# Reading a nanobody interface, swap by swap

The starting design is a 116-residue nanobody that sits across helices and loops of a Rap1a immunity protein domain-containing protein from Sphingobium.

Target: MFETGATLLAKCRNKAPEYALACTAYVVGVVDGIRKDVFIGRARPVCWPDSMSAVEARRLTVAYLERWPDQRSAPASVLVSVALNERWPCQK

Starting nanobody: QVQLQESGGGLVQAGGSLRLSCVASGRTDGLYYRVWFRQAPGKERKFVAAIIGGSIEYAESVKGRFTISRDNAKNTVHLQMNSLKPEDTAVYYCHSVDQDTGQQYWGKGTQVTVSS

Here is the predicted structure of the unmutated complex.
Amino acid sequence: MFETGATLLAKCRNKAPEYALACTAYVVGVVDGIRKDVFIGRARPVCWPDSMSAVEARRLTVAYLERWPDQRSAPASVLVSVALNERWPCQK
Amino acid sequence: QVQLQESGGGLVQAGGSLRLSCVASGRTDGLYYRVWFRQAPGKERKFVAAIIGGSIEYAESVKGRFTISRDNAKNTVHLQMNSLKPEDTAVYYCHSVDQDTGQQYWGKGTQVTVSS
């Protein structure tokens, strides 16, 4: 894995523009990777709206990482997925 | 509700092996994630291994020594731990997330103690 929740959060908290870009690009890359896996049948469908913006995905990811410090050592790609599934569960 | 129960912990000599199991029961049809974390006394809970759909990830400290696997027929995830070291001593927790509801679940943990 390239990023943990902790390393991603550190980038997302950094005020320098290159880290803000790195934070957003990582989150969007994970979202696109998961949607690709769903499209090719390698993952279960997600219920994240097509209209979800990069800003919104980043914000939800950061909020999740802030709320759950005990999970930050996990792969950031897992935590991005969990954060978005928490916001938009497929049922109920 | 879903319950996660870990088993297979115990006391083992350094260099030895243990096999942990995490059994999920209840309404398990939405469970997609299985993640192992561990927590040593006085330390933060740390990621060990995850299986998500067909993808597997390991913490760098356990790569090549630990193997995660899934038995879907029994709703069970296993963690095979080989070449155990004293620094592997911890309570091991199973964690899952229901993709359909967003609900998170944790087991109560199983103790692993590795003696030198």

Numbering runs sequentially along each chain, not by an antibody scheme. All structures and binding effects here, however plausible, are computed rather than measured.

The binder's Y33, I52 and V97 cover a hydrophobic patch formed by target V78 and V82. Its framework residues F37, R45, F47 and W106 rest along the target's D70–P75 stretch, while CDR3 reaches target R44 and the C-terminal loop. Each trial modifies the parent, meaning the best design so far.

## 1. Y32→R + Q99→D

In CDR1, Y32 leans on target R44; in CDR3, Q99 hydrogen-bonds to the backbone of target P45. The double swap seems to hurt predicted binding. D99 bonds to target N85 instead, and R32 brings positive charge near R44. Either repulsion or the lost backbone bond could be responsible.

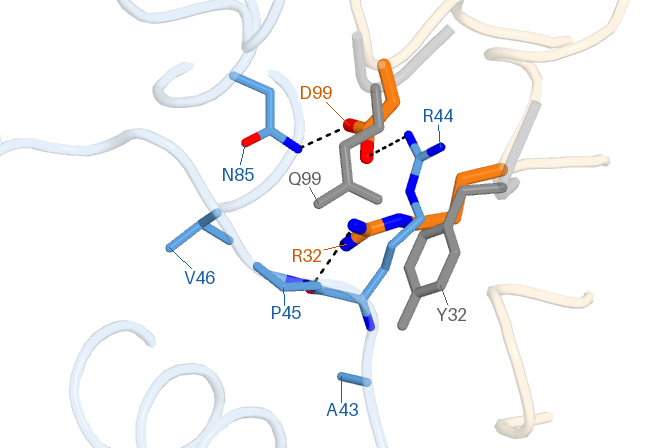
Y32→R + Q99→D near target R44, P45 and N85, with old side chains gray, new ones orange and target residues blue. The close-ups each come from a single predicted structure, whose polar contacts are dashed; the description keeps to bonds found in a majority of the models.

## 2. Q104→N

Q104, in CDR3, hydrogen-bonds to target Y64 and Q71. Shortening it appears inconsequential for predicted binding. N104 keeps both bonds and touches target W68, so either amide seems able to reach. The parent keeps Q104.

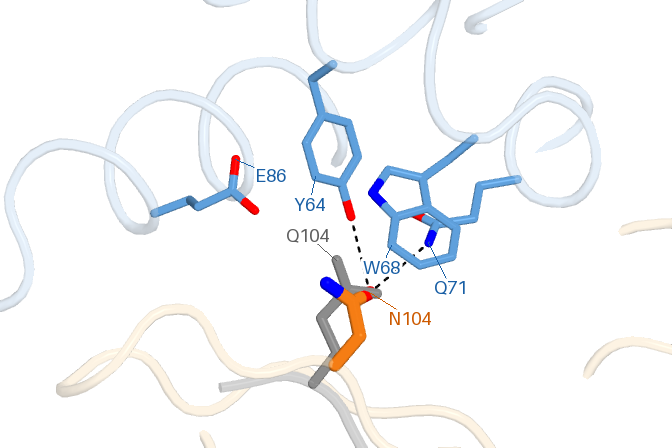
Q104→N with target Y64, W68 and Q71.

## 3. V97→T

V97, in CDR3, rests against target V82. The computed call on threonine: no difference. T97 holds the same contact, probably because it shares valine's size and branching. V97 stays.

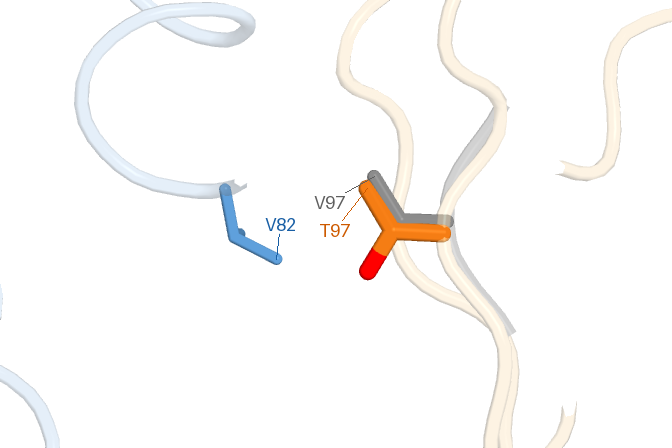
V97→T beside target V82.

## 4. Q99→H

This swap replaces only the glutamine bonded to the target's P45 backbone. The variant is predicted to bind less tightly than the parent. Its placement is too uncertain to read contacts from, so the cause stays open.

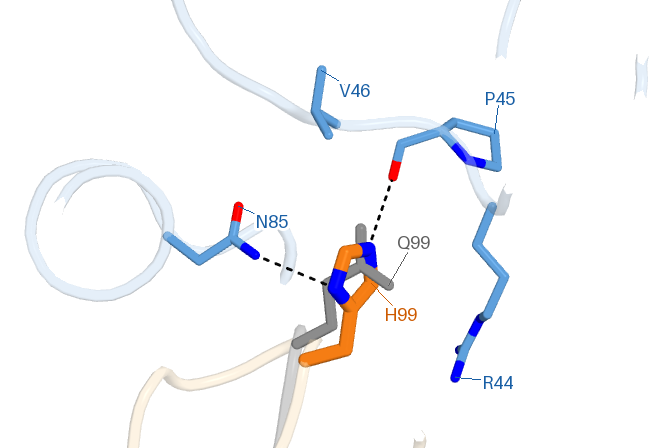
Q99→H near target R44, P45 and N85.

## 5. G54→R + S55→D

Neither of these CDR2 residues touches the target steadily. Changing both seems to help in the prediction, and the variant becomes the parent. D55 forms a salt bridge with target R42, although it also nears target D37, and R54 sits by R42's like charge. The bridge may outweigh these repulsions, but neither swap is isolated.

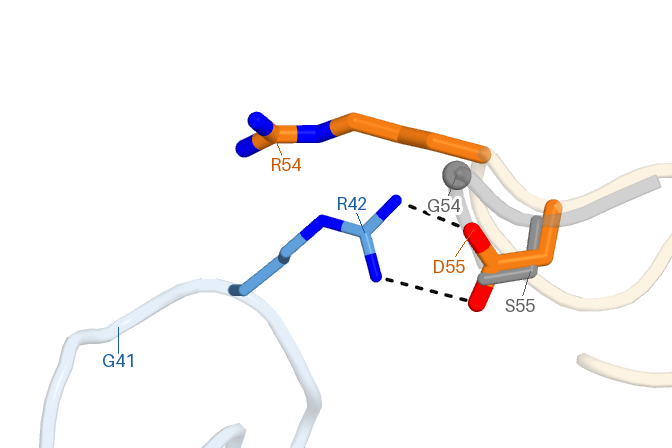
G54→R + S55→D beside target G41 and R42.

## 6. Y33→Q

The CDR1 ring of Y33 covers target V78 and V82. Glutamine here appears to leave predicted binding about level. Q33 only grazes the valines, and binder Y32 loses its contact with target R44; the contacts do not explain why this costs so little. Y33 is retained.

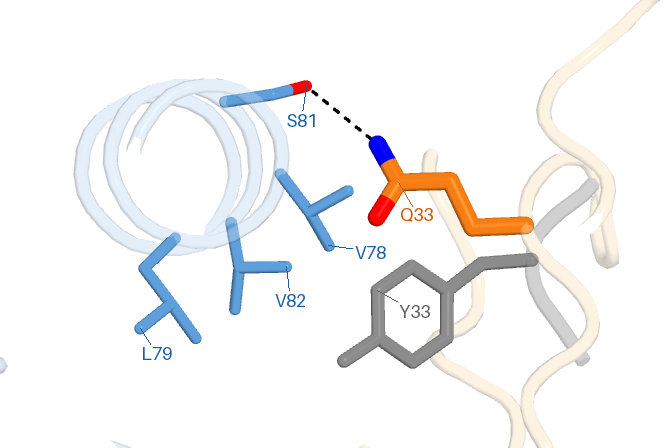
Y33→Q over target V78, S81 and V82.

## 7. Q99→K

In this parent, Q99 only brushes target R44, P45, V46, N85, P89 and C90. The computed call on lysine: far worse. No reliable binding arrangement emerges, leaving the drop unexplained, but a lightly touching position is evidently not always free to vary.

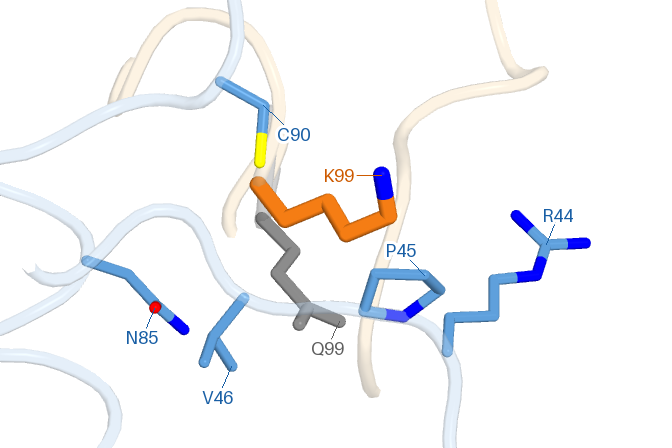
Q99→K among target R44, P45, N85 and C90.

## 8. T101→I

T101, in CDR3, skims target P89 and Q91. The isoleucine variant is expected to bind about as tightly as the parent. I101 stays just as peripheral, so its extra hydrophobic surface probably has little to bury against. The swap is not kept.

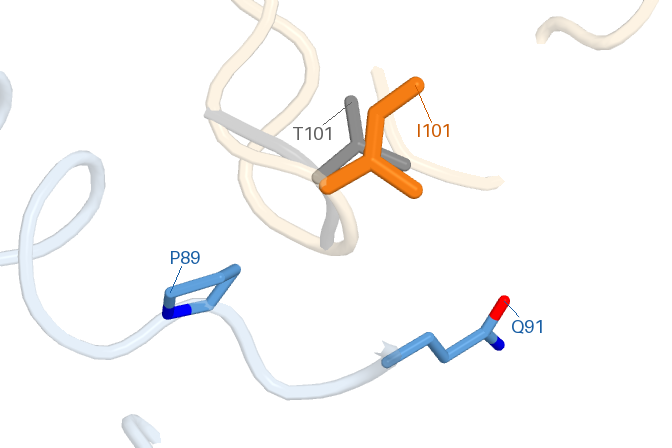
T101→I near target P89 and Q91.

## 9. R54→D + G102→R

Binder R54 lies near target R42, and G102, in CDR3, makes faint contact with target N85, E86 and P89. The pair seems to hurt predicted binding badly. Both new charges look complementary on paper, yet the complex cannot be placed with confidence. Losing glycine's smallness or flexibility might matter, but blame cannot be assigned.

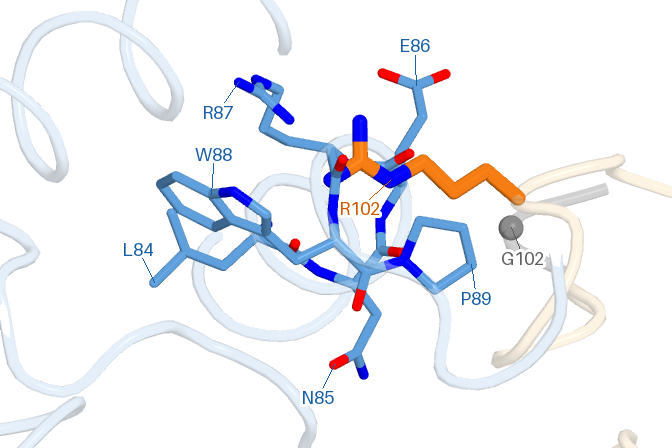
G102→R near target N85, E86 and P89, with the variant overlaid on the parent's pose.

## 10. Y32→E

Y32 still lies against target R44. Glutamate appears beneficial to predicted binding and is carried forward. E32 keeps the contact without forming a salt bridge in this model, so the gain plausibly comes from general attraction to the arginine.

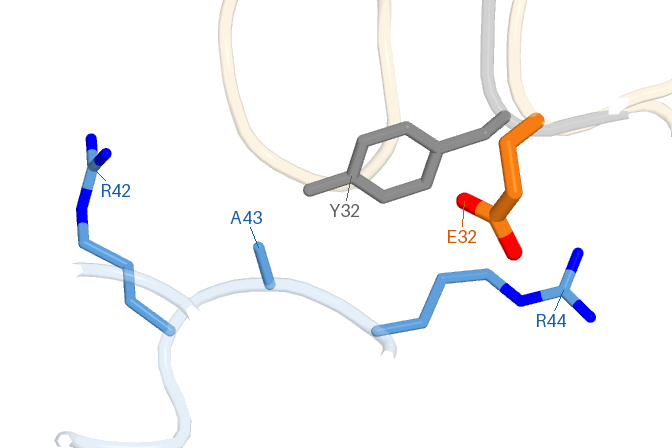
Y32→E beside target R42 and R44.

## 11. Q104→N

In the E32 parent, Q104 still bonds to target Y64 and Q71. The computed call on asparagine: no difference. Both bonds survive, which may explain the tie, although binder D100 loses its backbone bond to target C90. Q104 remains.

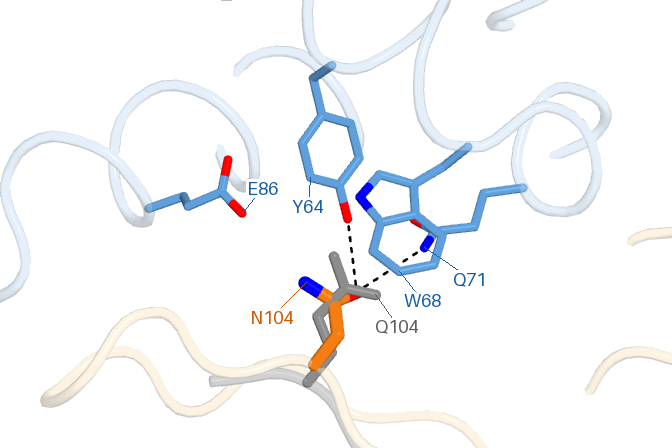
Q104→N with target Y64 and Q71.

## 12. D100→Y

D100, in CDR3, forms a salt bridge with target R44, pairs its backbone with target C90 and Q91, and nestles against Q91. The tyrosine variant is predicted to bind far less tightly than the parent. Y100 lies against R44 and C90 and keeps the C90 bond, while binder E57 gains a bond to the target's M1 backbone. These apparently cannot replace the salt bridge and the Q91 contacts.

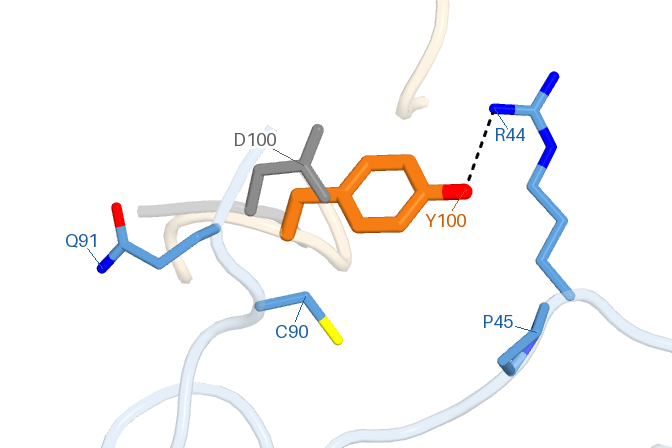
D100→Y among target R44, C90 and Q91.

## 13. E57→D

E57, in CDR2, touches target P75. The swap seems to do nothing to predicted binding and is dropped. D57 still reaches the proline, suggesting that length matters little here. Elsewhere, binder Y33 gains contact with target S81, while D100 packs less closely against target Q91.

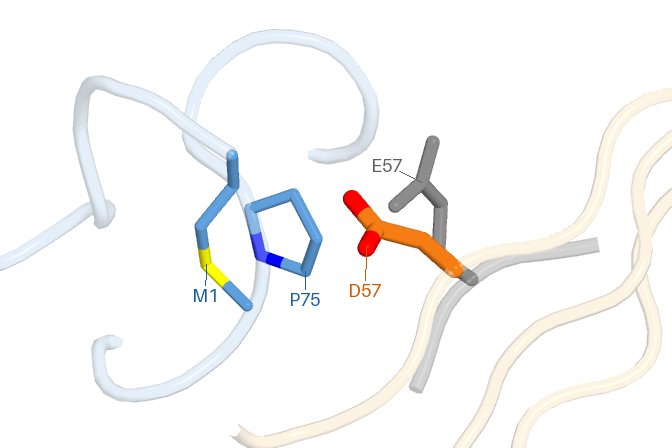
E57→D near target M1 and P75.

## 14. D55→W + D100→L

Binder D55 and D100 form salt bridges with target R42 and R44, respectively. Replacing both appears detrimental to predicted binding. W55 settles against target P75 and V78, and L100 keeps its Q91 contacts but not the C90 bond. The added hydrophobic contact probably fails to repay two lost bridges, though their separate costs are unknown.

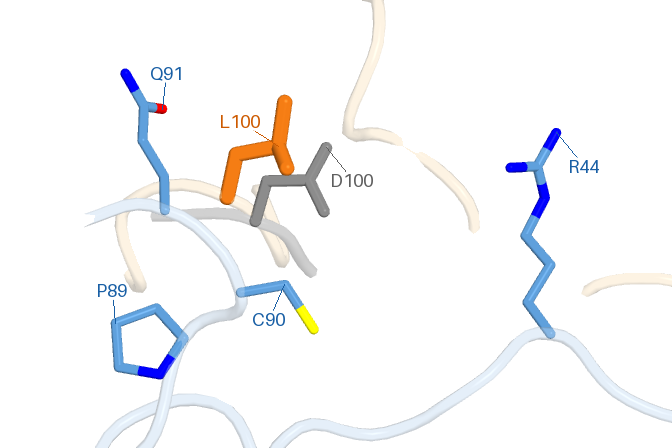
D100→L near target R44, C90 and Q91.

## 15. D55→K + G102→F

D55 pairs with target R42, while G102 hardly meets target N85, E86 and P89. The computed call: worse. K55 finds no steady partner. F102 presses against all three of its neighbors, but binder V97 leaves target V82 and D100 loses both backbone bonds. The ring may displace CDR3, or the missing R42 bridge may be the larger problem.

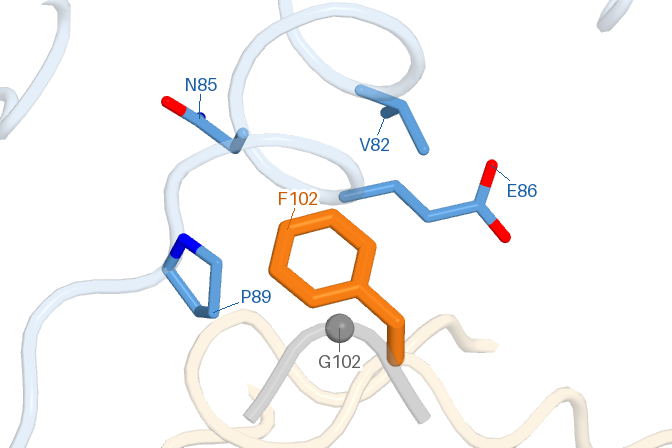
G102→F among target V82, N85, E86 and P89.

## 16. Q99→R

Q99 remains loosely in touch with the target's R44–V46 loop, N85, P89 and C90. The arginine variant is predicted to bind more tightly and becomes the parent. R99 lies along target R44 despite their like charge and hydrogen-bonds to the backbones of R44 and P45. Binder E32 now forms a salt bridge with R44, and binder R54 rests against target R42 and bonds to its backbone.

Since lysine fared so poorly, charge alone is an unlikely explanation. Arginine's flat, multi-donor tip probably suits the backbone carbonyls, and E32, absent in the lysine trial, may offset the repulsion.

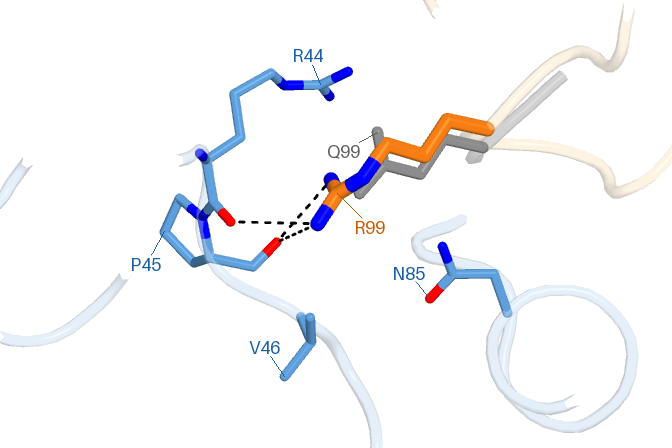
Q99→R beside target R44, P45 and V46.

## 17. Q104→N

With R99 in place, Q104 keeps its bonds to target Y64 and Q71. The swap again seems to leave predicted binding unchanged. N104 preserves both, presumably all this site needs, though binder R54 loses its bond to the target's R42 backbone. The parent stands.

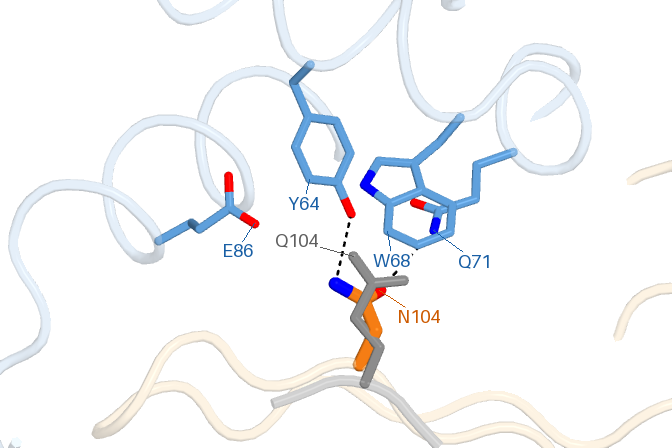
Q104→N near target Y64, W68 and Q71.

## 18. V97→F

V97 makes its one close contact with target V82. Phenylalanine appears strongly beneficial to predicted binding and is kept. F97 spans target V82, N85 and E86, while binder R99 gains contact with N85 and a backbone bond to target C90. The ring likely fills space that valine and threonine leave open, helping to seat CDR3.

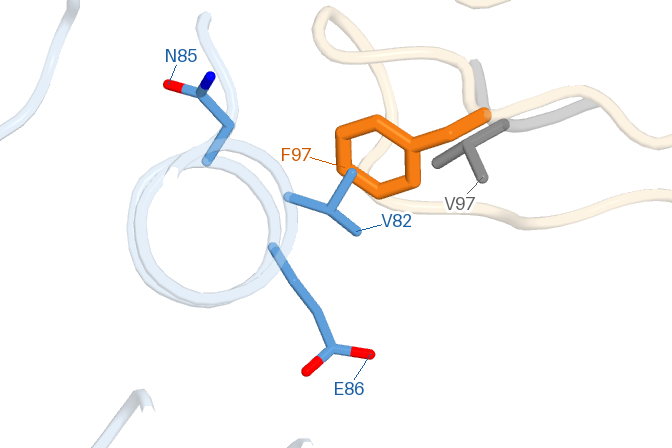
V97→F against target V82, N85 and E86.

## The final design and what this target wants

The best design carries Y32→E + G54→R + S55→D + V97→F + Q99→R. It is predicted to bind far better than the start, with a confidently modelled interface.

Final nanobody: QVQLQESGGGLVQAGGSLRLSCVASGRTDGLEYRVWFRQAPGKERKFVAAIIGRDIEYAESVKGRFTISRDNAKNTVHLQMNSLKPEDTAVYYCHSFDRDTGQQYWGKGTQVTVSS

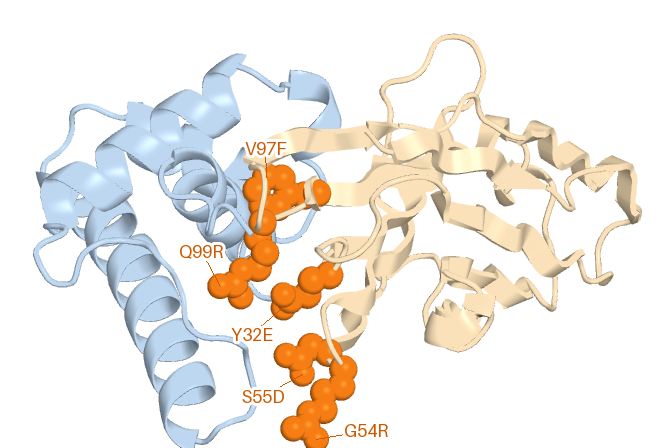
The final complex, with the target pale blue, the binder pale orange and the changed side chains as orange spheres.

The predictions favor acidic side chains facing the target's arginines: binder E32 and D100 at R44, and D55 at R42, though D55 arrives only together with R54. They favor an aromatic ring at binder position 97, covering target V82, N85 and E86, and an arginine at 99, bonding to the target's R44–P45 backbone. At 104, either amide serves target Y64 and Q71.

Binder Y33 and I52 cover the valine patch, although position 33 tolerates glutamine, and the swaps tried at 57 and 101 matter little. The framework contacts along target D70–P75 persist but go untested.

The predictions disfavor trading the acids at 55 and 100 for hydrophobic bulk, and placing histidine or lysine at 99. Large residues at 102 also look risky, though they appear only in paired swaps. Above all, they favor shape and hydrogen bonding that fit the site, since charge matching alone does not account for these outcomes.